Substitutions in a minibinder against an XRE family regulator

The target is an XRE family DNA-binding transcriptional regulator from Streptosporangiales: MKWNLRLAAANRGIWKASELQRMLAEHGLVISAGKMSGLWSGEPASIKLDDLNIICAVLGCGVDELLIPQPEKVQRVNERQDLPAAASASSTVTPRRKDGRTLPPA

The starting binder has 88 residues: SNHFLRAEARDVSEELKDMSEILILIWQMFEKGEITERQFERYARIFEKRLNELKAIIEKYGLPSEGVYLKAKALYEKVYGDFLAAVQ

Predicted starting complex, target first:
């Protein structure tokens, strides 16, 4: 899963975390500068649905602009193709952008 | 007077630096195949538009931000050049 907050904000001409933080506060989502920095520069391990709804409202975007699923990176525990165990390390090829992620339309 | 101009110049310079970080992120995502050519072009257009707006603000008020502007412009030209080379 990719977290695209900065790109969704840039699409609306919002380039600064402090500007988005202020807009979120105006819509009832008051968070610390530290939490805002984590959302802006990091990838949150989790997000509350109510908070996500406010972010979507402020940016005028759908969830699909903020969260990009990567289901092809999800593997069964014992089927890691690009990280085979030493006993099955027959390939050094890592998955590439050609796996259908280079050119998908948004 | 100079107090207002210094504050405005700091705001413009901060925005140019933030824009540059986002441009690097956009390029990295394209390079990894995480966004399409069309998506990259759209972000690049938005970046260029804002870059031009900030240049006009710097010129209109004589802000001491031209150095930061030139760095962001040079970054944009390099990144976009690399993009064009990649899509040939």
């Amino acid at each position: 899963m990719k977290w695209n907050l900065r790109l969704a904000a840039a699409n609306r001409g919002i380039w600064k975390a402090s500007e988005l933080q202020r807009m979120l506060a105006e819509h009832g989502l008051v968070i610390s500068a530290g939490k805002m920095s984590g959302l802006w520069s990091g990838e949150p391990a989790s997000i509350k649905l109510d908070d996500l709804n406010i972010i979507c409202a402020v940016l005028g975007c759908g969830v699909d602009e903020l969260l990009i699923p990567q289901p092809e990176k999800v593997q069964r525990v014992n089927e890691r193709q690009d990280l085979p165990a030493a006993a099955s390390a027959s390939s050094t090829v890592t998955p590439r952008r050609k796996d259908g992620r280079t050119l998908p339309p948004a | 007077s100079n107090h207002f101009l210094r504050a405005e110049a700091r705001d413009v310079s901060e925005e140019l630096k933030d824009m540059s970080e986002i441009l690097i992120l956009i390029w990295q995502m394209f390079e990894k195949g995480e966004i399409t050519e069309r998506q990259f072009e759209r972000y690049a257009r938005i970046f260029e538009k804002r870059l031009n707006e900030l240049k006009a603000i710097i010129e209109k008020y004589g802000l001491p931000s031209e150095g930061v502007y030139l760095k962001a412009k040079a970054l944009y030209e390099k990144v976009y050049g690399d993009f064009l080379a990649a899509v040939q």

The site comprises the target's R6, L7, A10, N11, A17 and W40 in helices, and K2, W15 and K16 in loops. At the start, binder M19 and I22 on helix 1 and I46, F47 and R50 on helix 2 gather around target W15. Binder I26, M29 and Y43 meet target L7, and binder E34, in a loop, forms a salt bridge with target K2. Nothing here is measured in a lab: both structures and outcomes are computed.

Each trial is compared with the reference, the best design up to that point.

1. How does I22T alter the interaction between binder and target? The predicted interaction is greatly enhanced, and this variant becomes the reference. Threonine keeps isoleucine's packing against target R6 and W15 and adds a hydrogen bond to R6. Binder D18 also gains a backbone hydrogen bond with target R6, and binder Y43 reaches target A10. A small polar side chain seems to suit a spot shared by a charged group and an aromatic ring.

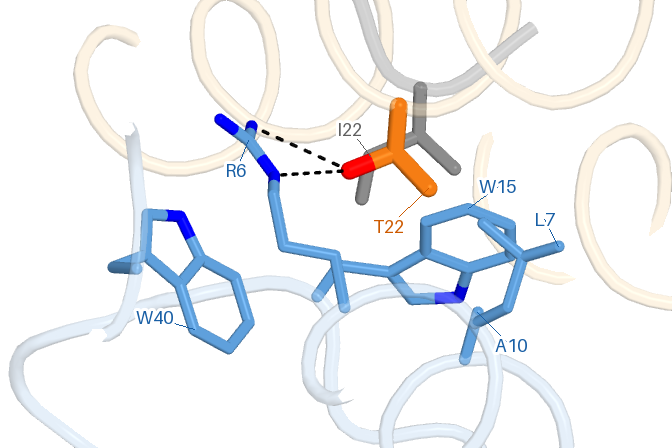
I22T, with the old side chain in gray, the new one in orange, and target R6, L7, A10, W15 and W40 in blue. In every panel, a dashed line is a polar contact in that particular model; some don't hold up in repeat predictions, and the text doesn't count them.

2. Would leaving E15W off the panel mean missing a better binder? No, predicted binding declines steeply. The helix 1 glutamate rests against target W15 and K16, whereas with tryptophan the binder cannot be placed reliably. The large ring may not fit, and a negative charge near the lysine is lost.

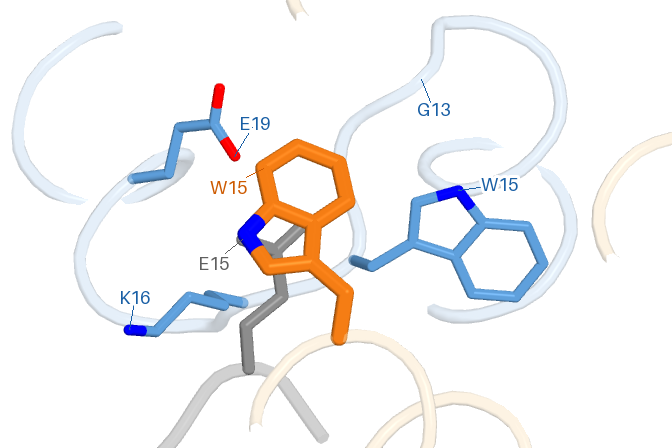
Binder substitution E15W beside target G13, W15, K16 and E19.

3. What is the binding outcome of E15S? Predicted binding is severely impaired. Serine still meets target K16 but no longer reaches target W15. Since a small and a large replacement both fare badly, glutamate's length and charge probably matter here.

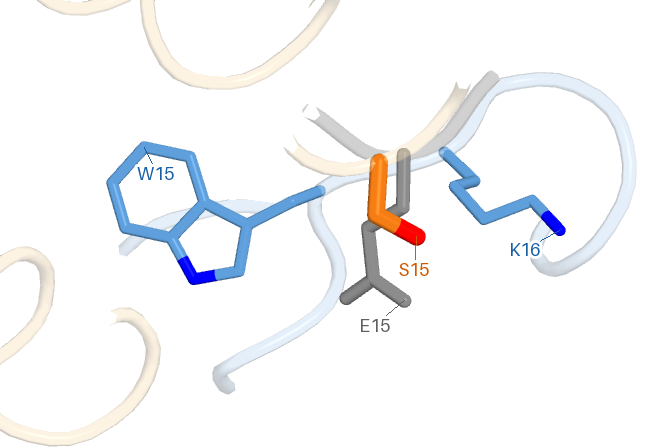
Binder substitution E15S with target W15 and K16.

4. Do E14D and F47L together change recognition of the target? Yes, modelled recognition is badly compromised. On helix 1, binder E14 lies against target K16 and hydrogen bonds to target S18, while the shorter aspartate only grazes K16. On helix 2, leucine keeps contact with target W15 but lacks phenylalanine's ring. Either change could be responsible.

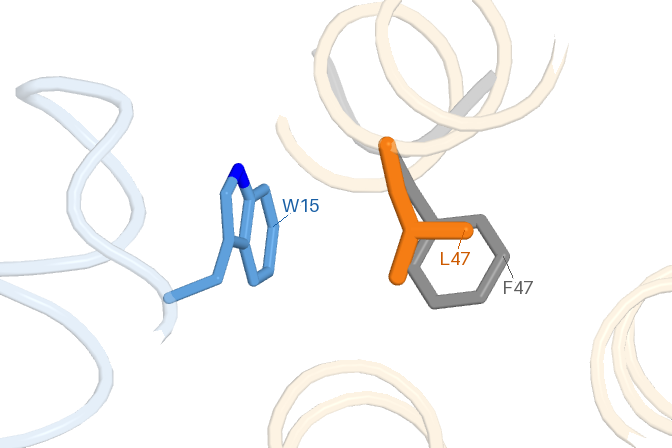
F47L next to target W15.

5. M19V: keep or toss, binding-wise? Toss, as predicted binding is far worse. Binder M19 leans on target W15, and the valine variant has no dependable placement. Valine is short, branches near the backbone and favors helices less, so it may be unable to reproduce methionine's flexible reach.

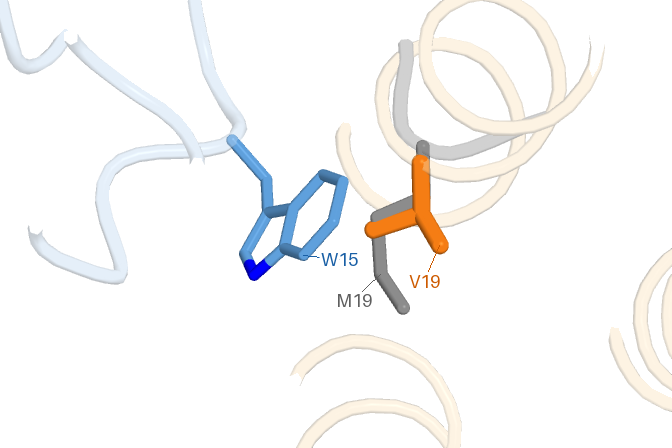
M19V near target W15, with the variant laid onto the earlier design's pose.

6. How does F47I alter the interaction? The computed interaction is greatly diminished. Isoleucine still touches target W15, but binder Y43 loses target A10 and binder I46 loses target N11. This suggests that the flat phenylalanine ring helps seat helix 2 in a way that hydrophobicity alone does not.

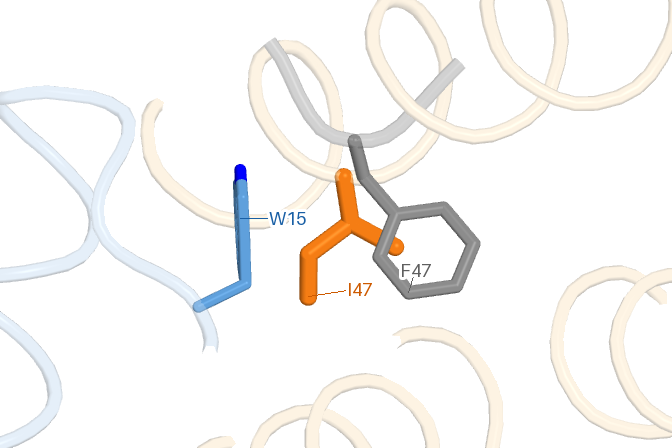
F47I beside target W15.

7. If D11Y is left off the panel, is a better binder missed? No, binding is predicted to decline. The helix 1 aspartate only brushes target K16. Tyrosine packs against that lysine, and binder E14 gains a salt bridge to it. These added contacts do not explain the decline.

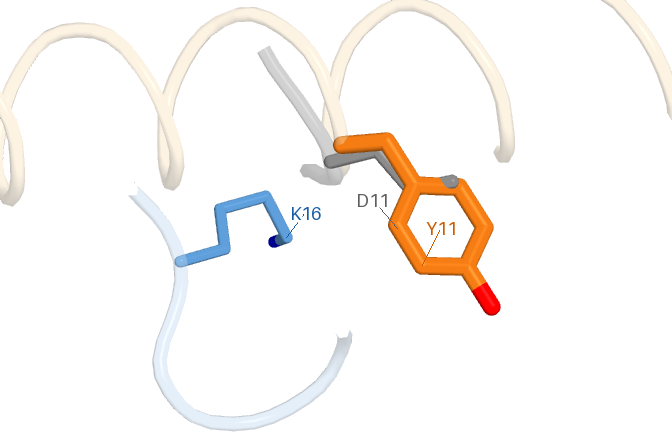
D11Y with target K16.

8. How does binding fare with D18Y? It is predicted to be severely impaired. Binder D18, on helix 1, has a backbone hydrogen bond with target R6, lies against target K16 and hydrogen bonds to the backbone of target A17. With tyrosine, no trustworthy bound arrangement emerges. A rigid ring is probably too bulky for this polar niche.

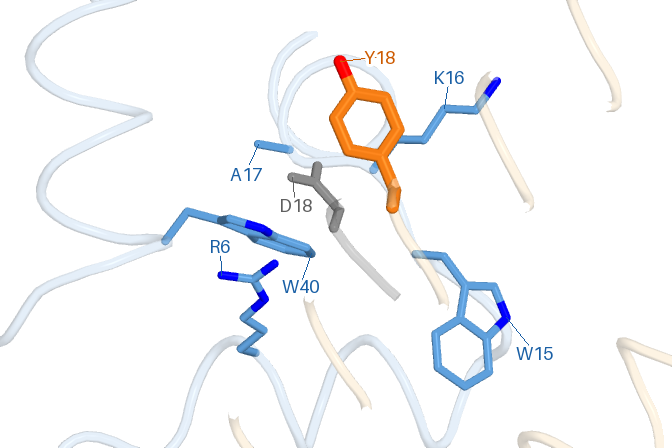
D18Y among target R6, W15, K16, A17 and W40.

9. Does D18Q affect recognition of the target? Yes, predicted recognition improves, and Q18 joins T22 in the reference. Glutamine retains aspartate's contacts and adds a hydrogen bond to target W40, while binder M29 picks up target K2. The longer side chain, with an amide that both donates and accepts hydrogen bonds, plausibly brings the extra partner within reach.

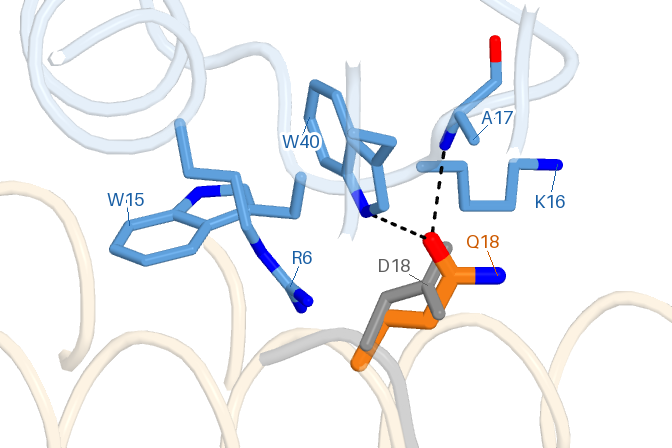
D18Q among target R6, W15, K16, A17 and W40.

10. Q18R with F47L: keep or toss? Toss, since expected binding worsens sharply. The binder's position becomes uncertain, so neither the hydrogen bonds at position 18 nor the contact from position 47 to target W15 can be relied on. Arginine might be repelled by target R6 and K16, but its effect cannot be separated from that of losing the phenylalanine.

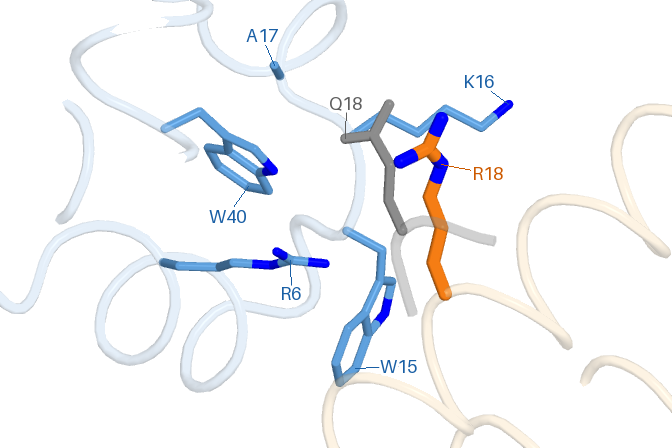
Q18R with target R6, W15, K16, A17 and W40.

11. What does I26F do to the interaction? The modelled interaction is diminished. The helix 1 isoleucine touches target L7, whereas phenylalanine also reaches target A10 and W15, and the binder shifts. Binder L25 and E34 gain packing against target R6 and K2 respectively, but binder Y43 loses target A10. The ring may make its extra contacts at the cost of the overall fit.

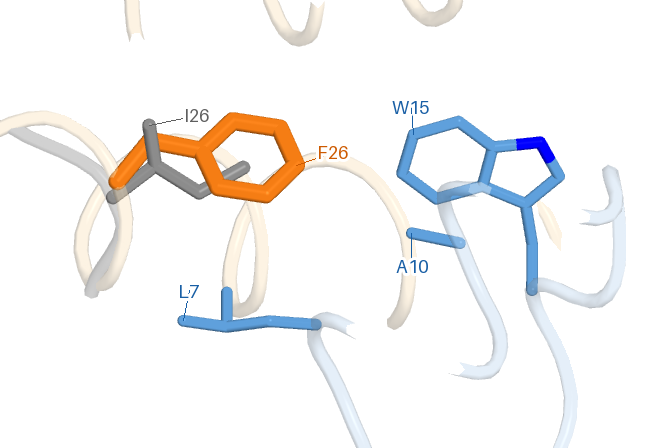
I26F with target L7, A10 and W15, the old binder laid onto the new pose.

12. Would dropping I26S mean missing a better binder? No, it is predicted to bind about the same, so the reference keeps I26. Serine still meets target L7. Binder L25 gains contact with target R6, and binder E34 packs against target K2 and hydrogen bonds to target Q70. Meanwhile, binder Y43 and I46 lose target A10 and N11 respectively. Gains and losses may cancel, and the position appears to tolerate shrinking better than enlarging.

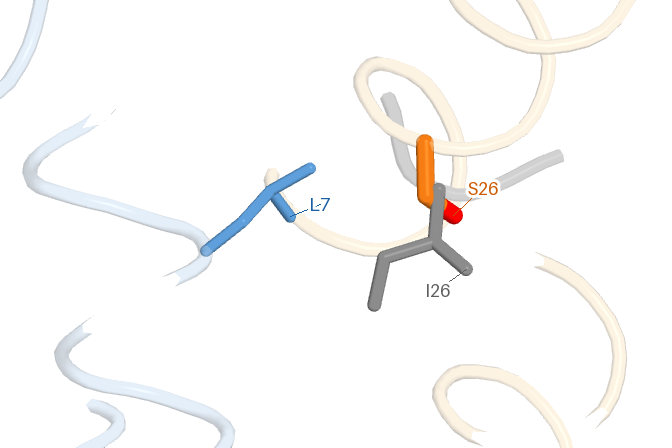
I26S beside target L7.

13. What is the binding outcome of F47L with R50L? Computed binding is heavily impaired. Both original helix 2 residues rest on target W15, and the variant cannot be positioned with confidence. An aromatic ring and an arginine can each interact with tryptophan in ways leucine cannot, though this trial isolates neither substitution.

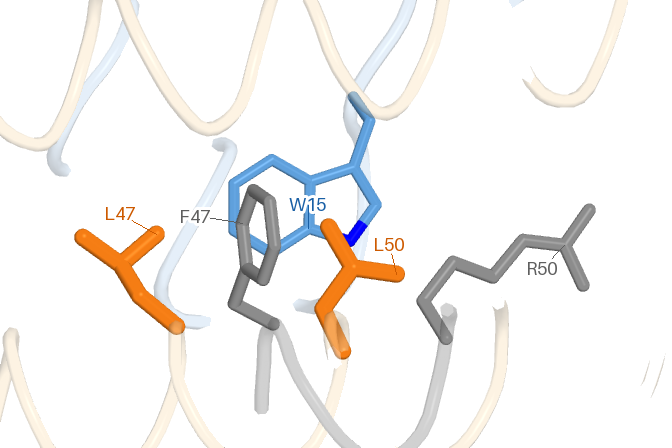
R50L and F47L with target W15.

14. Does I46Y change recognition of the target? Yes, predicted recognition is compromised. Binder I46 touches target N11 and W15, while tyrosine keeps only N11. The larger ring may sit awkwardly between helix 2 and the target, so the lost contact need not be the cause.

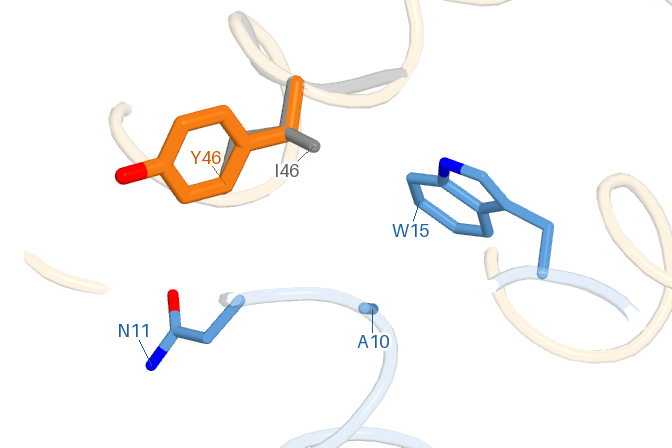
I46Y with target A10, N11 and W15, the old binder laid onto the new pose.

15. A7I with E66G: keep or toss? Either, as predicted binding is essentially unaffected, and the reference stays as it is. Binder positions 7, on helix 1, and 66, on helix 3, have no consistent contact with the target before or after, which likely accounts for the result.

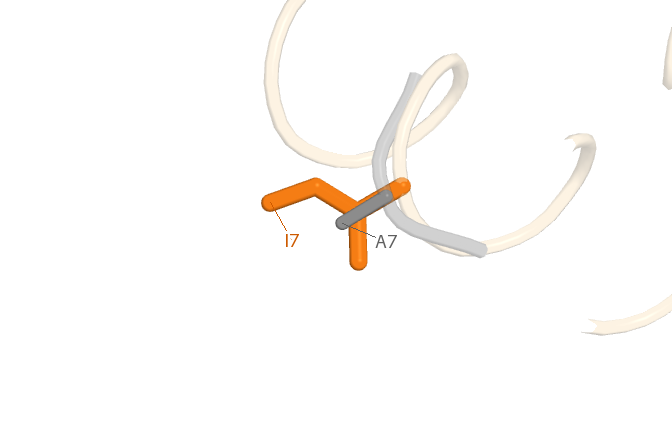
A7I, with no target residue close enough to be drawn.

16. How do M29A and I46L together alter the interaction? The predicted interaction is enhanced, and both enter the reference. On helix 1, alanine only skims target K2 and L7, where methionine packs against both. Leucine at position 46 keeps target N11 and gives up target W15. Elsewhere, binder L25 meets target R6, binder I26 reaches target W15, and binder Y43 hydrogen bonds to the backbone of target L7. The pair may let neighboring side chains settle closer, but neither can be credited alone.

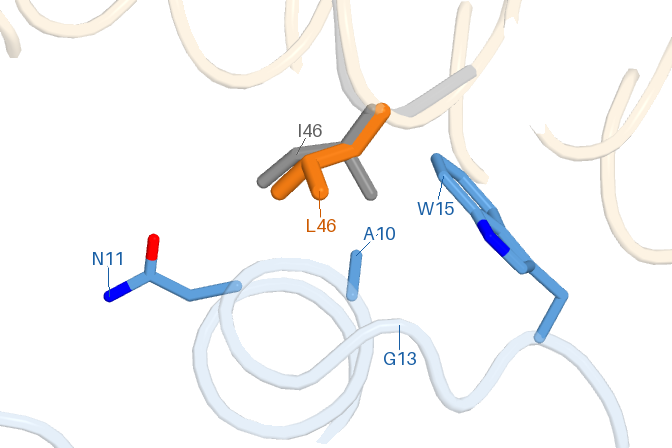
I46L with target A10, N11, G13 and W15.

17. Would a panel without Y43V miss a better binder? No, expected binding declines. The helix 2 tyrosine lies across target L7, A10 and N11 and hydrogen bonds to the L7 backbone. Valine loses that bond and only grazes those residues and target W15. Binder E34 gains packing against target K2, but binder T22 and I26 lose theirs against target R6 and W15 respectively. Tyrosine's reach and its hydroxyl both seem useful.

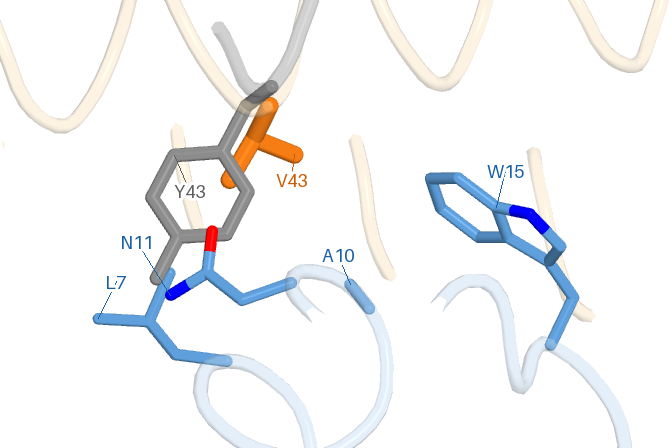
Y43V with target L7, A10, N11 and W15.

The best design overall comes from trial 16. It carries D18Q, I22T, M29A and I46L, has a confidently modelled interface, and is predicted to bind far better than the start: SNHFLRAEARDVSEELKQMSETLILIWQAFEKGEITERQFERYARLFEKRLNELKAIIEKYGLPSEGVYLKAKALYEKVYGDFLAAVQ

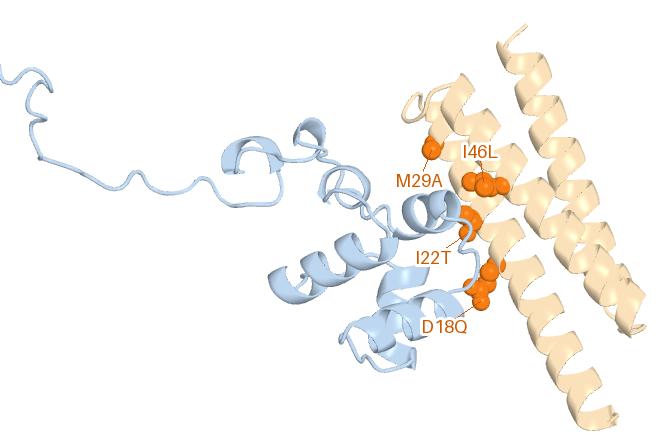
The final complex, with the target in pale blue, the binder in pale orange and side chains that differ from the start as orange spheres.

What does this target want from a binder? The predictions favor enclosing target W15 with a flexible methionine at binder position 19 and an aromatic phenylalanine at 47, with binder R50 alongside. Next to that patch, they favor polar side chains of the appropriate length: threonine at 22 for target R6, glutamine at 18 for target A17 and W40, and glutamate at 15 beside target K16. Tyrosine at 43 covers target L7, A10 and N11. In the final model, binder E21 and E34 also form salt bridges with target R6 and K2, and binder R42 hydrogen bonds to target N11, although no trial varies these positions.

Alanine at 29 and leucine at 46 are favored as a pair. The predictions argue against bulky aromatics at binder positions 11, 15, 18, 26 and 46, serine at 15, valine at 19 or 43, and isoleucine at 47. They favor side chains that fit the site in shape and polarity over those that merely touch more of it.